# Nanobody variants against a cyanobacterial DNA-binding protein

Target, a DNA-binding protein from Cyanophyceae (possibly a single domain of it): MNEIFNFPYLDTRSLREVFGLGKFGEARLREKLPSPIYWIKPDRKVLWNFVLVRDYLINGSGPAHDRLVERYIATLPDHGE

Starting nanobody (VHH): EVQLVESGGGVVQPGGSLRLSCAASGSISSNNDMAWYRQAPGKQRELVALIRYDGSSRSADSVKGRFTISRVNAKDTVYLQMNSLRPEDTALYYCYMNYADRDGLWRYWGQGTLVTVSS

A model of the two together, with the target as the first chain:
Amino acid sequence: MNEIFNFPYLDTRSLREVFGLGKFGEARLREKLPSPIYWIKPDRKVLWNFVLVRDYLINGSGPAHDRLVERYIATLPDHGE
Amino acid sequence: EVQLVESGGGVVQPGGSLRLSCAASGSISSNNDMAWYRQAPGKQRELVALIRYDGSSRSADSVKGRFTISRVNAKDTVYLQMNSLRPEDTALYYCYMNYADRDGLWRYWGQGTLVTVSS
């Protein structure tokens, strides 16, 4: 079961396919959208936050995007120790 | 290990000002978003202000124009400047940061600093 409710992750191959990005486009995205909010690397594989990346590409940064980030944050577990 | 330490809370009269500080310690980067939340007795914890990794920020409607979040890059410190304080701003104020470790992405909270607005 995915630990991130309503915010599925994509690997980089899927990200590029879904959004029609080449290597250059992906590299620019990594510069603008840093870890850990937009992607994590729990192993050797980068996992992108599909919903946040999609919103950024459609709407850009700003108050609406920030509210979506707040909704994502609300789905995360609290660190216990 | 990441730790968040708040300070600056206290008792103030309506119309007064306070500045809250939160220092993040440990192995962190400027790429983490940081925020202030607050919780009044019997209420849910609510966002007060968020500052993004790129320095952009947003405040909740209830405090817009009165509270300002800012960030100091040299020490990963965030501030909350609270002006024109009202009795309804009385709450325990928590510093927040999102942080990823090898187990996932987590919400990290400070212990909170109490702000009381009363005459």
């Amino acid at each position: 079961m995915n630990e991130i409710f309503n915010f599925p992750y994509l690997d980089t191959r899927s990200l590029r396919e879904v959004f029609g990005l080449g290597k250059f486009g992906e590299a620019r995205l990594r510069e603008k959208l840093p870890s850990p909010i937009y992607w994590i690397k729990p192993d050797r594989k980068v996992l992108w936050n599909f919903v946040l990346v999609r919103d950024y590409l459609i709407n850009g940064s700003g108050p609406a995007h920030d509210r979506l980030v707040e909704r994502y944050i609300a789905t995360l577990p609290d660190h216990g120790e | 290990e990441v730790q968040l330490v708040e300070s600056g809370g206290g008792v103030v009269q309506p119309g007064g000002s306070l500045r809250l500080s939160c220092a993040a310690s440990g192995s962190i980067s400027s790429n983490n978003d940081m925020a202030w939340y607050r919780q009044a007795p019997g209420k849910q914890r609510e966002l007060v202000a968020l500052i993004r990794y790129d320095g952009s920020s947003r405040s909740a409607d209830s405090v817009k124009g009165r509270f300002t979040i800012s960030r100091v890059n040299a020490k990963d410190t965030v501030y909350l400047q609270m002006n024109s304080l009202r009795p309804e701003d009385t709450a325990l104020y928590y510093c927040y940061m999102n942080y990823a470790d090898r187990d996932g992405l987590w919400r990290y909270w400070g212990q909170g600093t109490l702000v009381t607005v009363s005459s």

The site on the target combines a loop stretch from Pro34 to Pro42, a helix carrying Asp66, Glu70, Tyr72 and Ile73, and a tail running through Leu76 to His79. Numbering is sequential along each chain, with no antibody scheme applied. Nothing here is measured: every structure is a prediction, and every effect on binding is a call based on the modelled interface.

Each swap is made in the nanobody, and each variant is compared with the working design, the best one so far.

## Asp33 to His

Asp33, in CDR1, grazes target Ile37 and Val69. With His there, the variant is a poorer predicted binder. The ring only brushes target Pro34 and Tyr38, while binder Arg52 loses its hold on target Tyr38 and Val69, and binder Leu47 leaves target Glu70. The larger side chain seems to unsettle its neighbors.

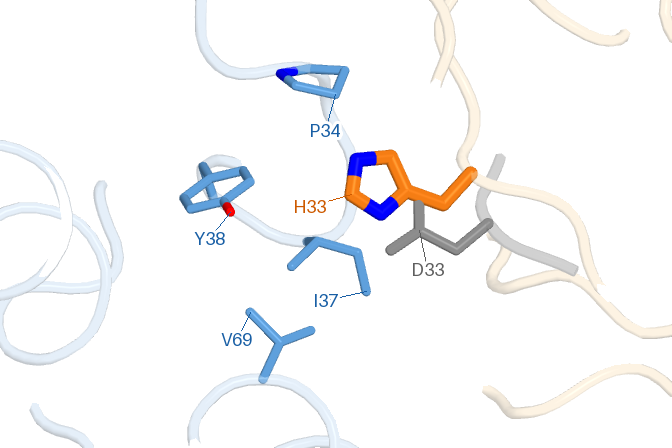
Asp33 to His by target Pro34, Ile37, Tyr38 and Val69, with the old side chain gray, the new one orange and target residues blue. Here and below, any dashes link polar atoms that lie close in one sampled model; some don't hold up in repeat predictions, and the text doesn't count them.

## Tyr108 to His

Tyr108, in CDR3, rests against target His79 and hydrogen-bonds to it. The swap is predicted to be harmless but no help, and is not kept. His retains both interactions, so either polar ring appears adequate.

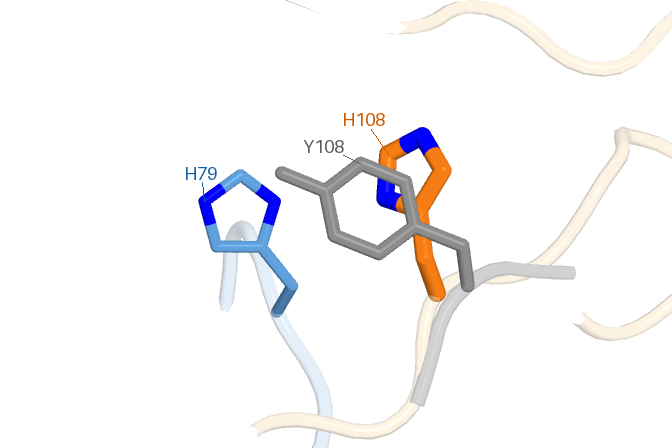
Tyr108 to His beside target His79.

## Asn31 to Asp and Asn98 to Tyr

Asn31 in CDR1 touches target Pro34, and Asn98 in CDR3 touches target Ile37. The pair is computed to be strongly unfavorable. No reliable pose emerges, so the added charge and the added bulk cannot be judged separately.

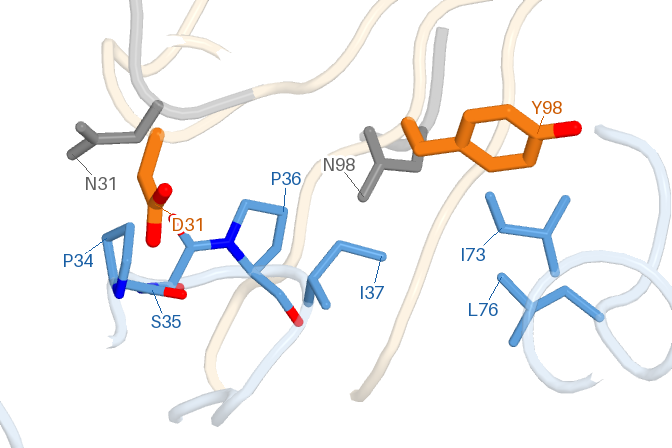
Asn98 to Tyr and Asn31 to Asp, laid onto the earlier pose near target Pro34 to Ile37.

## Arg52 to His

Arg52, in CDR2, forms a salt bridge with target Asp66, hydrogen-bonds to target Tyr38 and lies against target Val69. This variant is predicted to bind better and becomes the working design.

His52 gives up those partners and sits against target Pro34 and Ile37. The surroundings shift too: binder Asn31 moves to target Ser35, binder Arg58 reaches target Asp66, binder Ala100 meets target Ile40, and binder Tyr53 loses its contacts with target Lys32 and Pro34. A compact ring may suit this nonpolar patch well enough to outweigh the lost salt bridge.

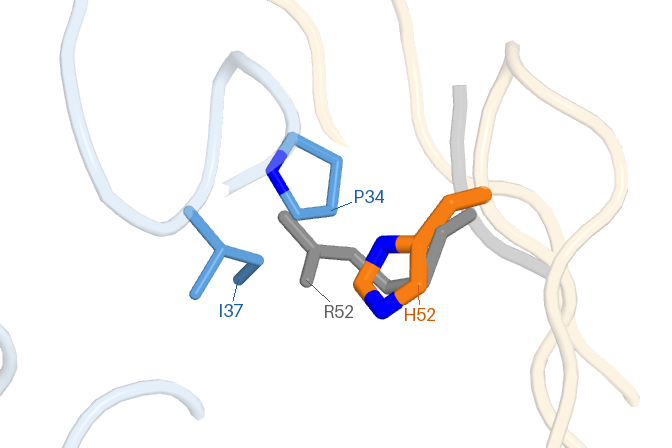
Arg52 to His near target Pro34 and Ile37, with the old binder laid onto the new pose.

## Arg58 to Tyr and Ala100 to Leu

Arg58 in CDR2 touches target Asp66 and forms a salt bridge with target Glu70, while Ala100 in CDR3 contacts target Ile40. The result is inferior by the score. Tyr58 stays on target Asp66 without the bridge, Leu100 meets target Pro42 instead of Ile40, and binder Leu105 loses target Tyr72. Removing a positive charge beside two acids is a plausible cost, though either swap could be responsible.

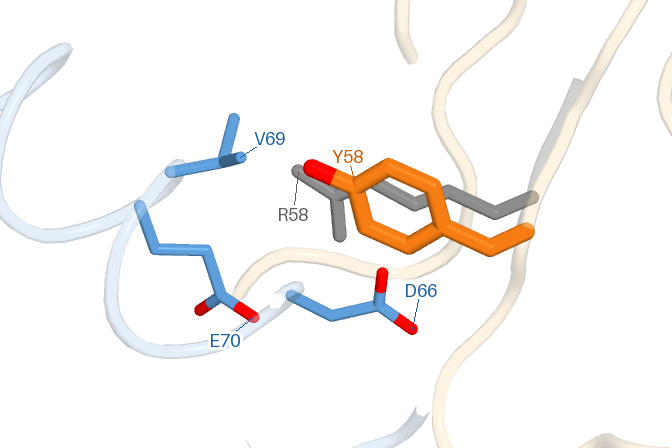
Arg58 to Tyr by target Asp66, Val69 and Glu70.

## Arg58 to Tyr and Tyr96 to Pro

The same swap of the salt-bridging Arg58 is paired with one at Tyr96, which lies on target Ile73 at the base of CDR3. Predicted binding is far worse, with no trustworthy pose. Proline lacks both the aromatic ring and a backbone NH, so it may disrupt the strand and compound the loss of charge.

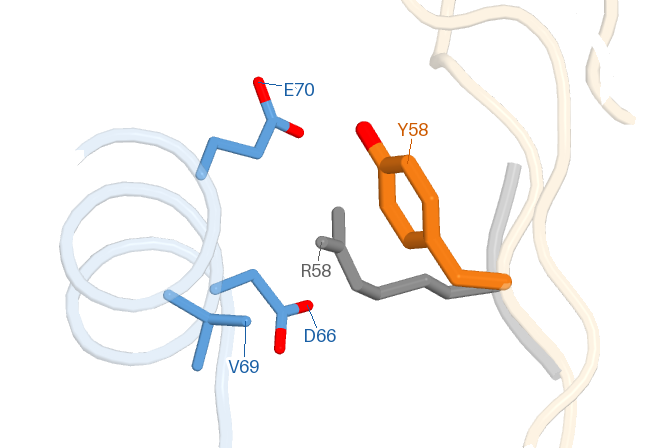
Arg58 to Tyr, laid onto the earlier pose by target Asp66, Val69 and Glu70.

## Asn31 to Thr and Arg107 to Leu

Asn31 now touches target Ser35. Arg107, in CDR3, hydrogen-bonds to the backbone of target Ile73 and Leu76, forms a salt bridge with Asp78, and pairs its own backbone with that of target Pro77 and His79. These swaps are predicted to be very harmful, and the pose becomes uncertain. Leu cannot make the side-chain polar bonds, a likely cost, but Thr31 may contribute.

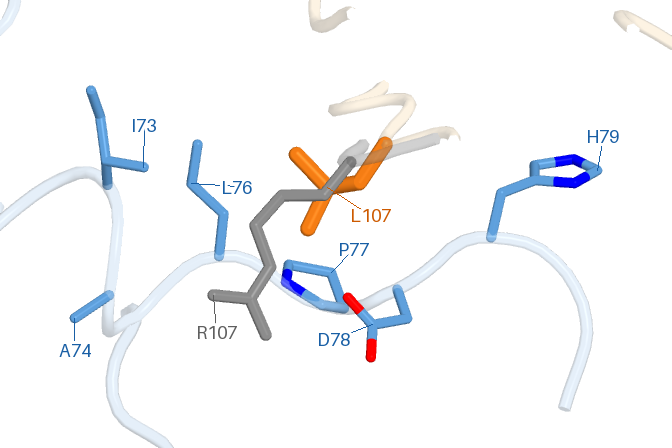
Arg107 to Leu, laid onto the earlier pose along target Ile73, Ala74 and Leu76 to His79.

## Leu50 to Tyr and Leu105 to Trp

Leu50 in CDR2 just reaches target Ile73, and Leu105 in CDR3 nestles among target Pro36, Tyr72 and Leu76. The variant is a much poorer predicted binder and has no dependable pose. Trp may overfill that hydrophobic pocket, although Tyr50 also adds bulk, along with a hydroxyl.

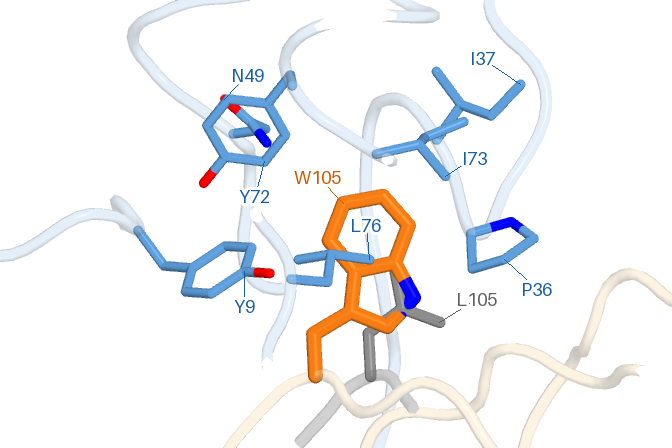
Leu105 to Trp near target Pro36, Tyr72 and Leu76.

## Asn31 to Tyr

Asn31, in contact with target Ser35, now changes alone. The swap is computed to be about neutral, so Asn stays. Tyr keeps target Ser35 and also reaches Trp39, which suggests there is room here but little to gain from filling it.

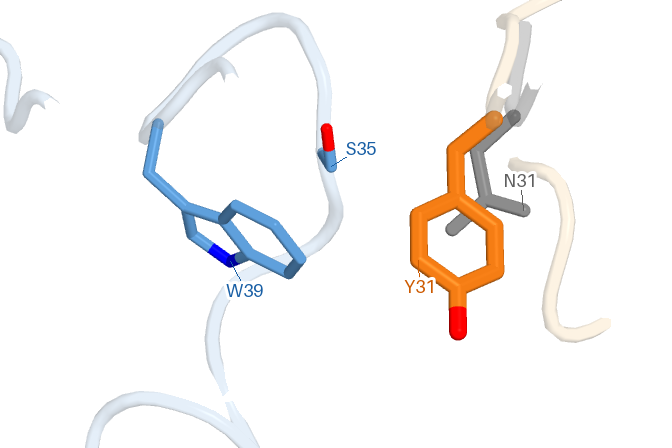
Asn31 to Tyr beside target Ser35 and Trp39.

## Asp33 to His, with His52 present

In the working design, Asp33 lightly touches target Ser35, Pro36 and Ile37. His is predicted to bind far worse. It presses on target Pro36 and Ile37, but binder Asn31 loses target Ser35, binder Leu47 loses target Glu70, and binder Arg107 loses its hydrogen bond to target Ile73. The ring may wedge the two surfaces apart.

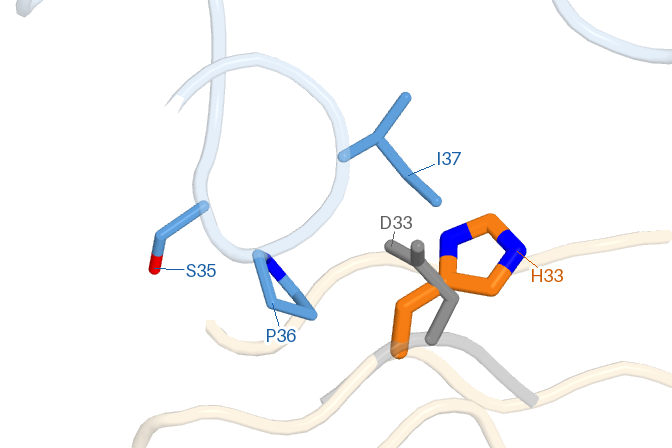
Asp33 to His against target Ser35, Pro36 and Ile37.

## Asp33 to Phe

A nonpolar ring now replaces Asp33 at the edge of the same target loop. By the score, this variant is far inferior. Phe contacts target Pro36, Ile37 and Ile73, yet binder Asn31 again loses target Ser35, and binder Arg107 its bond to target Ile73. Matching a hydrophobic surface apparently does not make up for disturbing the fit nearby.

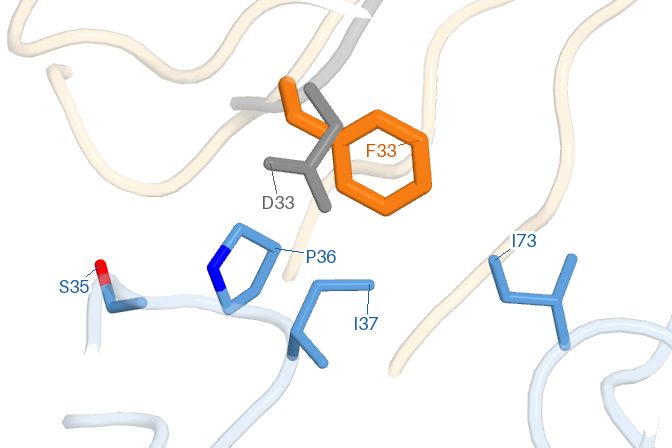
Asp33 to Phe among target Ser35, Pro36, Ile37 and Ile73.

## Asp33 to Asn and Arg107 to Lys

Two conservative swaps alter Asp33, beside target Ser35 to Ile37, and Arg107, bonded to the target's tail. Together they are computed to be unfavorable. Asn33 contacts target Pro36. Lys107 keeps the backbone pairing but loses the Asp78 salt bridge and the hydrogen bonds to target Ile73 and Leu76. That loss may matter, but so may the charge at position 33, since Asn is about the size of Asp.

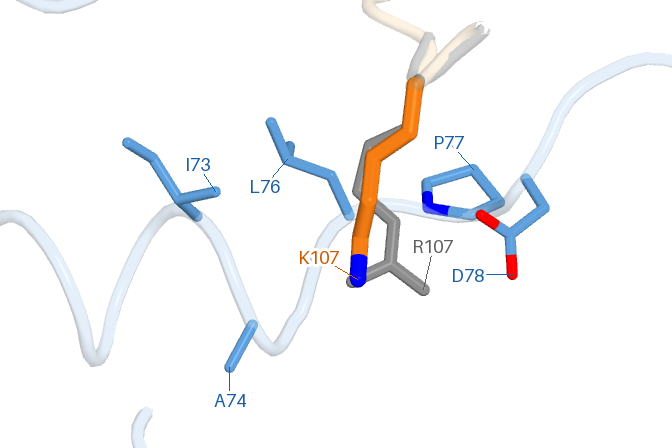
Arg107 to Lys by target Ile73, Ala74, Leu76, Pro77 and Asp78.

## Asp33 to Val and Arg107 to Tyr

The same loop-facing Asp and tail-binding Arg now both become uncharged. The outcome is a far poorer predicted binder, without a credible pose. Tyr cannot form a salt bridge with target Asp78, though the share of Val33 in the decline is unknown.

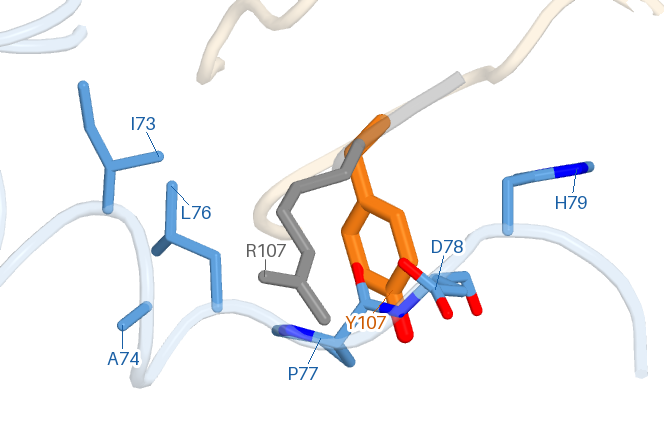
Arg107 to Tyr, laid onto the earlier pose along target Ile73, Ala74 and Leu76 to His79.

## Arg102 to Tyr and Arg107 to Lys

Arg102 in CDR3 skims target Pro42, while Arg107 holds the target's tail. This combination is predicted to bind worse. Tyr102 finds no stable partner, and binder Ala100 loses target Ile40. Here Lys107 retains the salt bridge and hydrogen bonds, so their loss cannot explain this result, and either swap may be at fault.

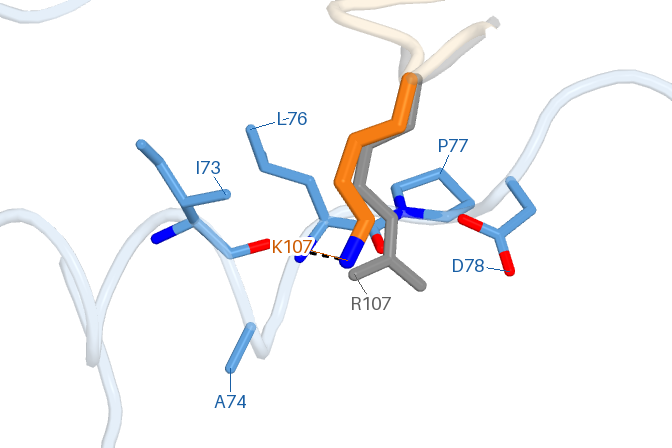
Arg107 to Lys near target Ile73, Ala74, Leu76, Pro77 and Asp78.

## Asp54 to Glu and Leu105 to Phe

Asp54 in CDR2 brushes target Pro34, and Leu105 fills the pocket of target Pro36, Tyr72 and Leu76. The pair is computed to be highly unfavorable. Glu54 remains peripheral, while Phe105 keeps the pocket contacts and adds target Ile40. These contacts do not explain the drop, though the ring may fit less well than Leu.

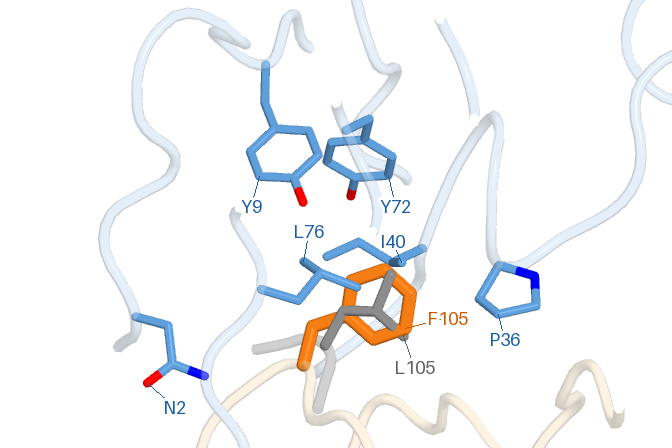
Leu105 to Phe among target Pro36, Ile40, Tyr72 and Leu76.

## Leu50 to Phe and Asp54 to Glu

Leu50 makes only glancing contact with target Ile73, as Asp54 does with target Pro34. The variant is superior by the score, and both swaps enter the working design.

Phe50 lies against target Ile37 and Ile73, while Glu54 still hardly reaches target Pro34. The ring plausibly fills a hydrophobic gap between the target's loop and helix, although neither swap is tested alone. Since Glu54 is tolerated here, Phe105 looks the likelier problem in the previous variant.

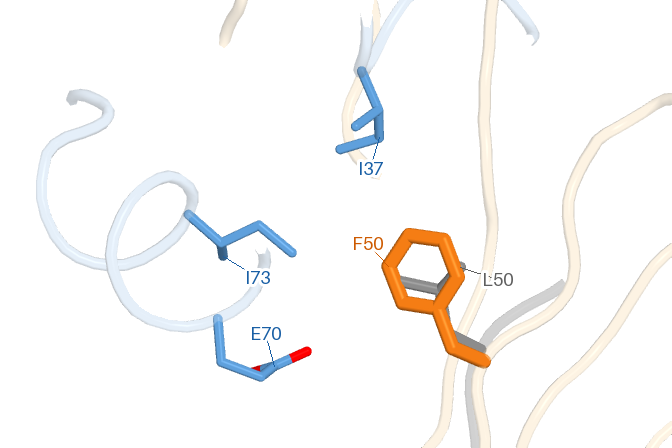
Leu50 to Phe by target Ile37, Glu70 and Ile73.

## Asp33 to His, with Phe50, His52 and Glu54 present

Asp33 now rests on target Pro36. Once more His is predicted to be very harmful, and this time no reliable pose forms. The swap fares poorly in every background tried, consistent with limited room or a need for the acid.

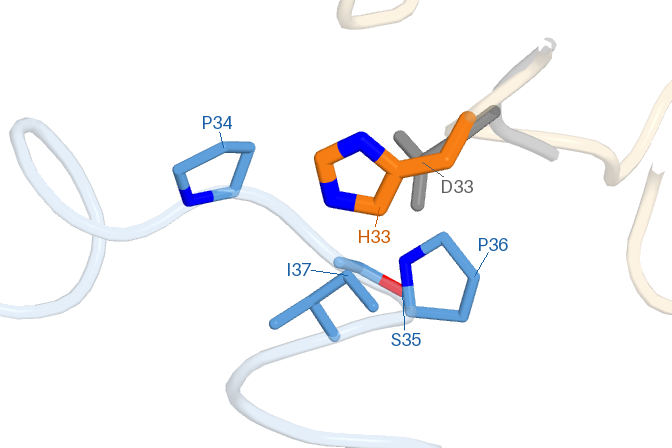
Asp33 to His, laid onto the earlier pose near target Pro34 to Ile37.

## The resulting design

The best design carries Leu50 to Phe, Arg52 to His and Asp54 to Glu. It is a far better predicted binder than the start, with moderate confidence in its modelled interface.

Final sequence: EVQLVESGGGVVQPGGSLRLSCAASGSISSNNDMAWYRQAPGKQRELVAFIHYEGSSRSADSVKGRFTISRVNAKDTVYLQMNSLRPEDTALYYCYMNYADRDGLWRYWGQGTLVTVSS

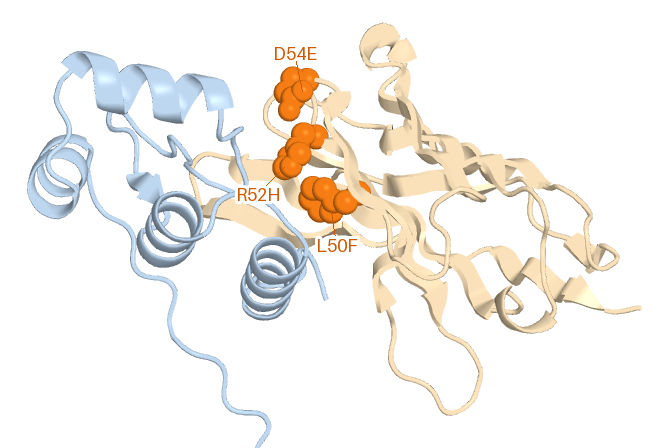
The final complex, with the target pale blue, the binder pale orange and the changed side chains as orange spheres.

## What this target wants

The predictions favor a close fit to the nonpolar surface between the target's loop and helix. Binder His52 covers target Pro34 and Ile37, Phe50 spans Ile37 and Ile73, and Tyr96 also rests on Ile73. At binder position 105, they favor Leu over larger aromatics in the pocket of target Pro36, Tyr72 and Leu76.

Around this core, they favor positive side chains facing the target's acids: Arg58 for Asp66 and Glu70, and Arg107 for Asp78 and the nearby backbone. Binder Trp106, Tyr108 and Trp109 complete the hold on the target's tail. The evidence at positions 58, 105 and 107 comes only from paired swaps, so those preferences are less certain.

Binder position 31 tolerates Tyr and position 108 tolerates His, without predicted gain. The clearest thing to avoid is a ring in place of Asp33, where added contacts tend to cost others across the modelled interface.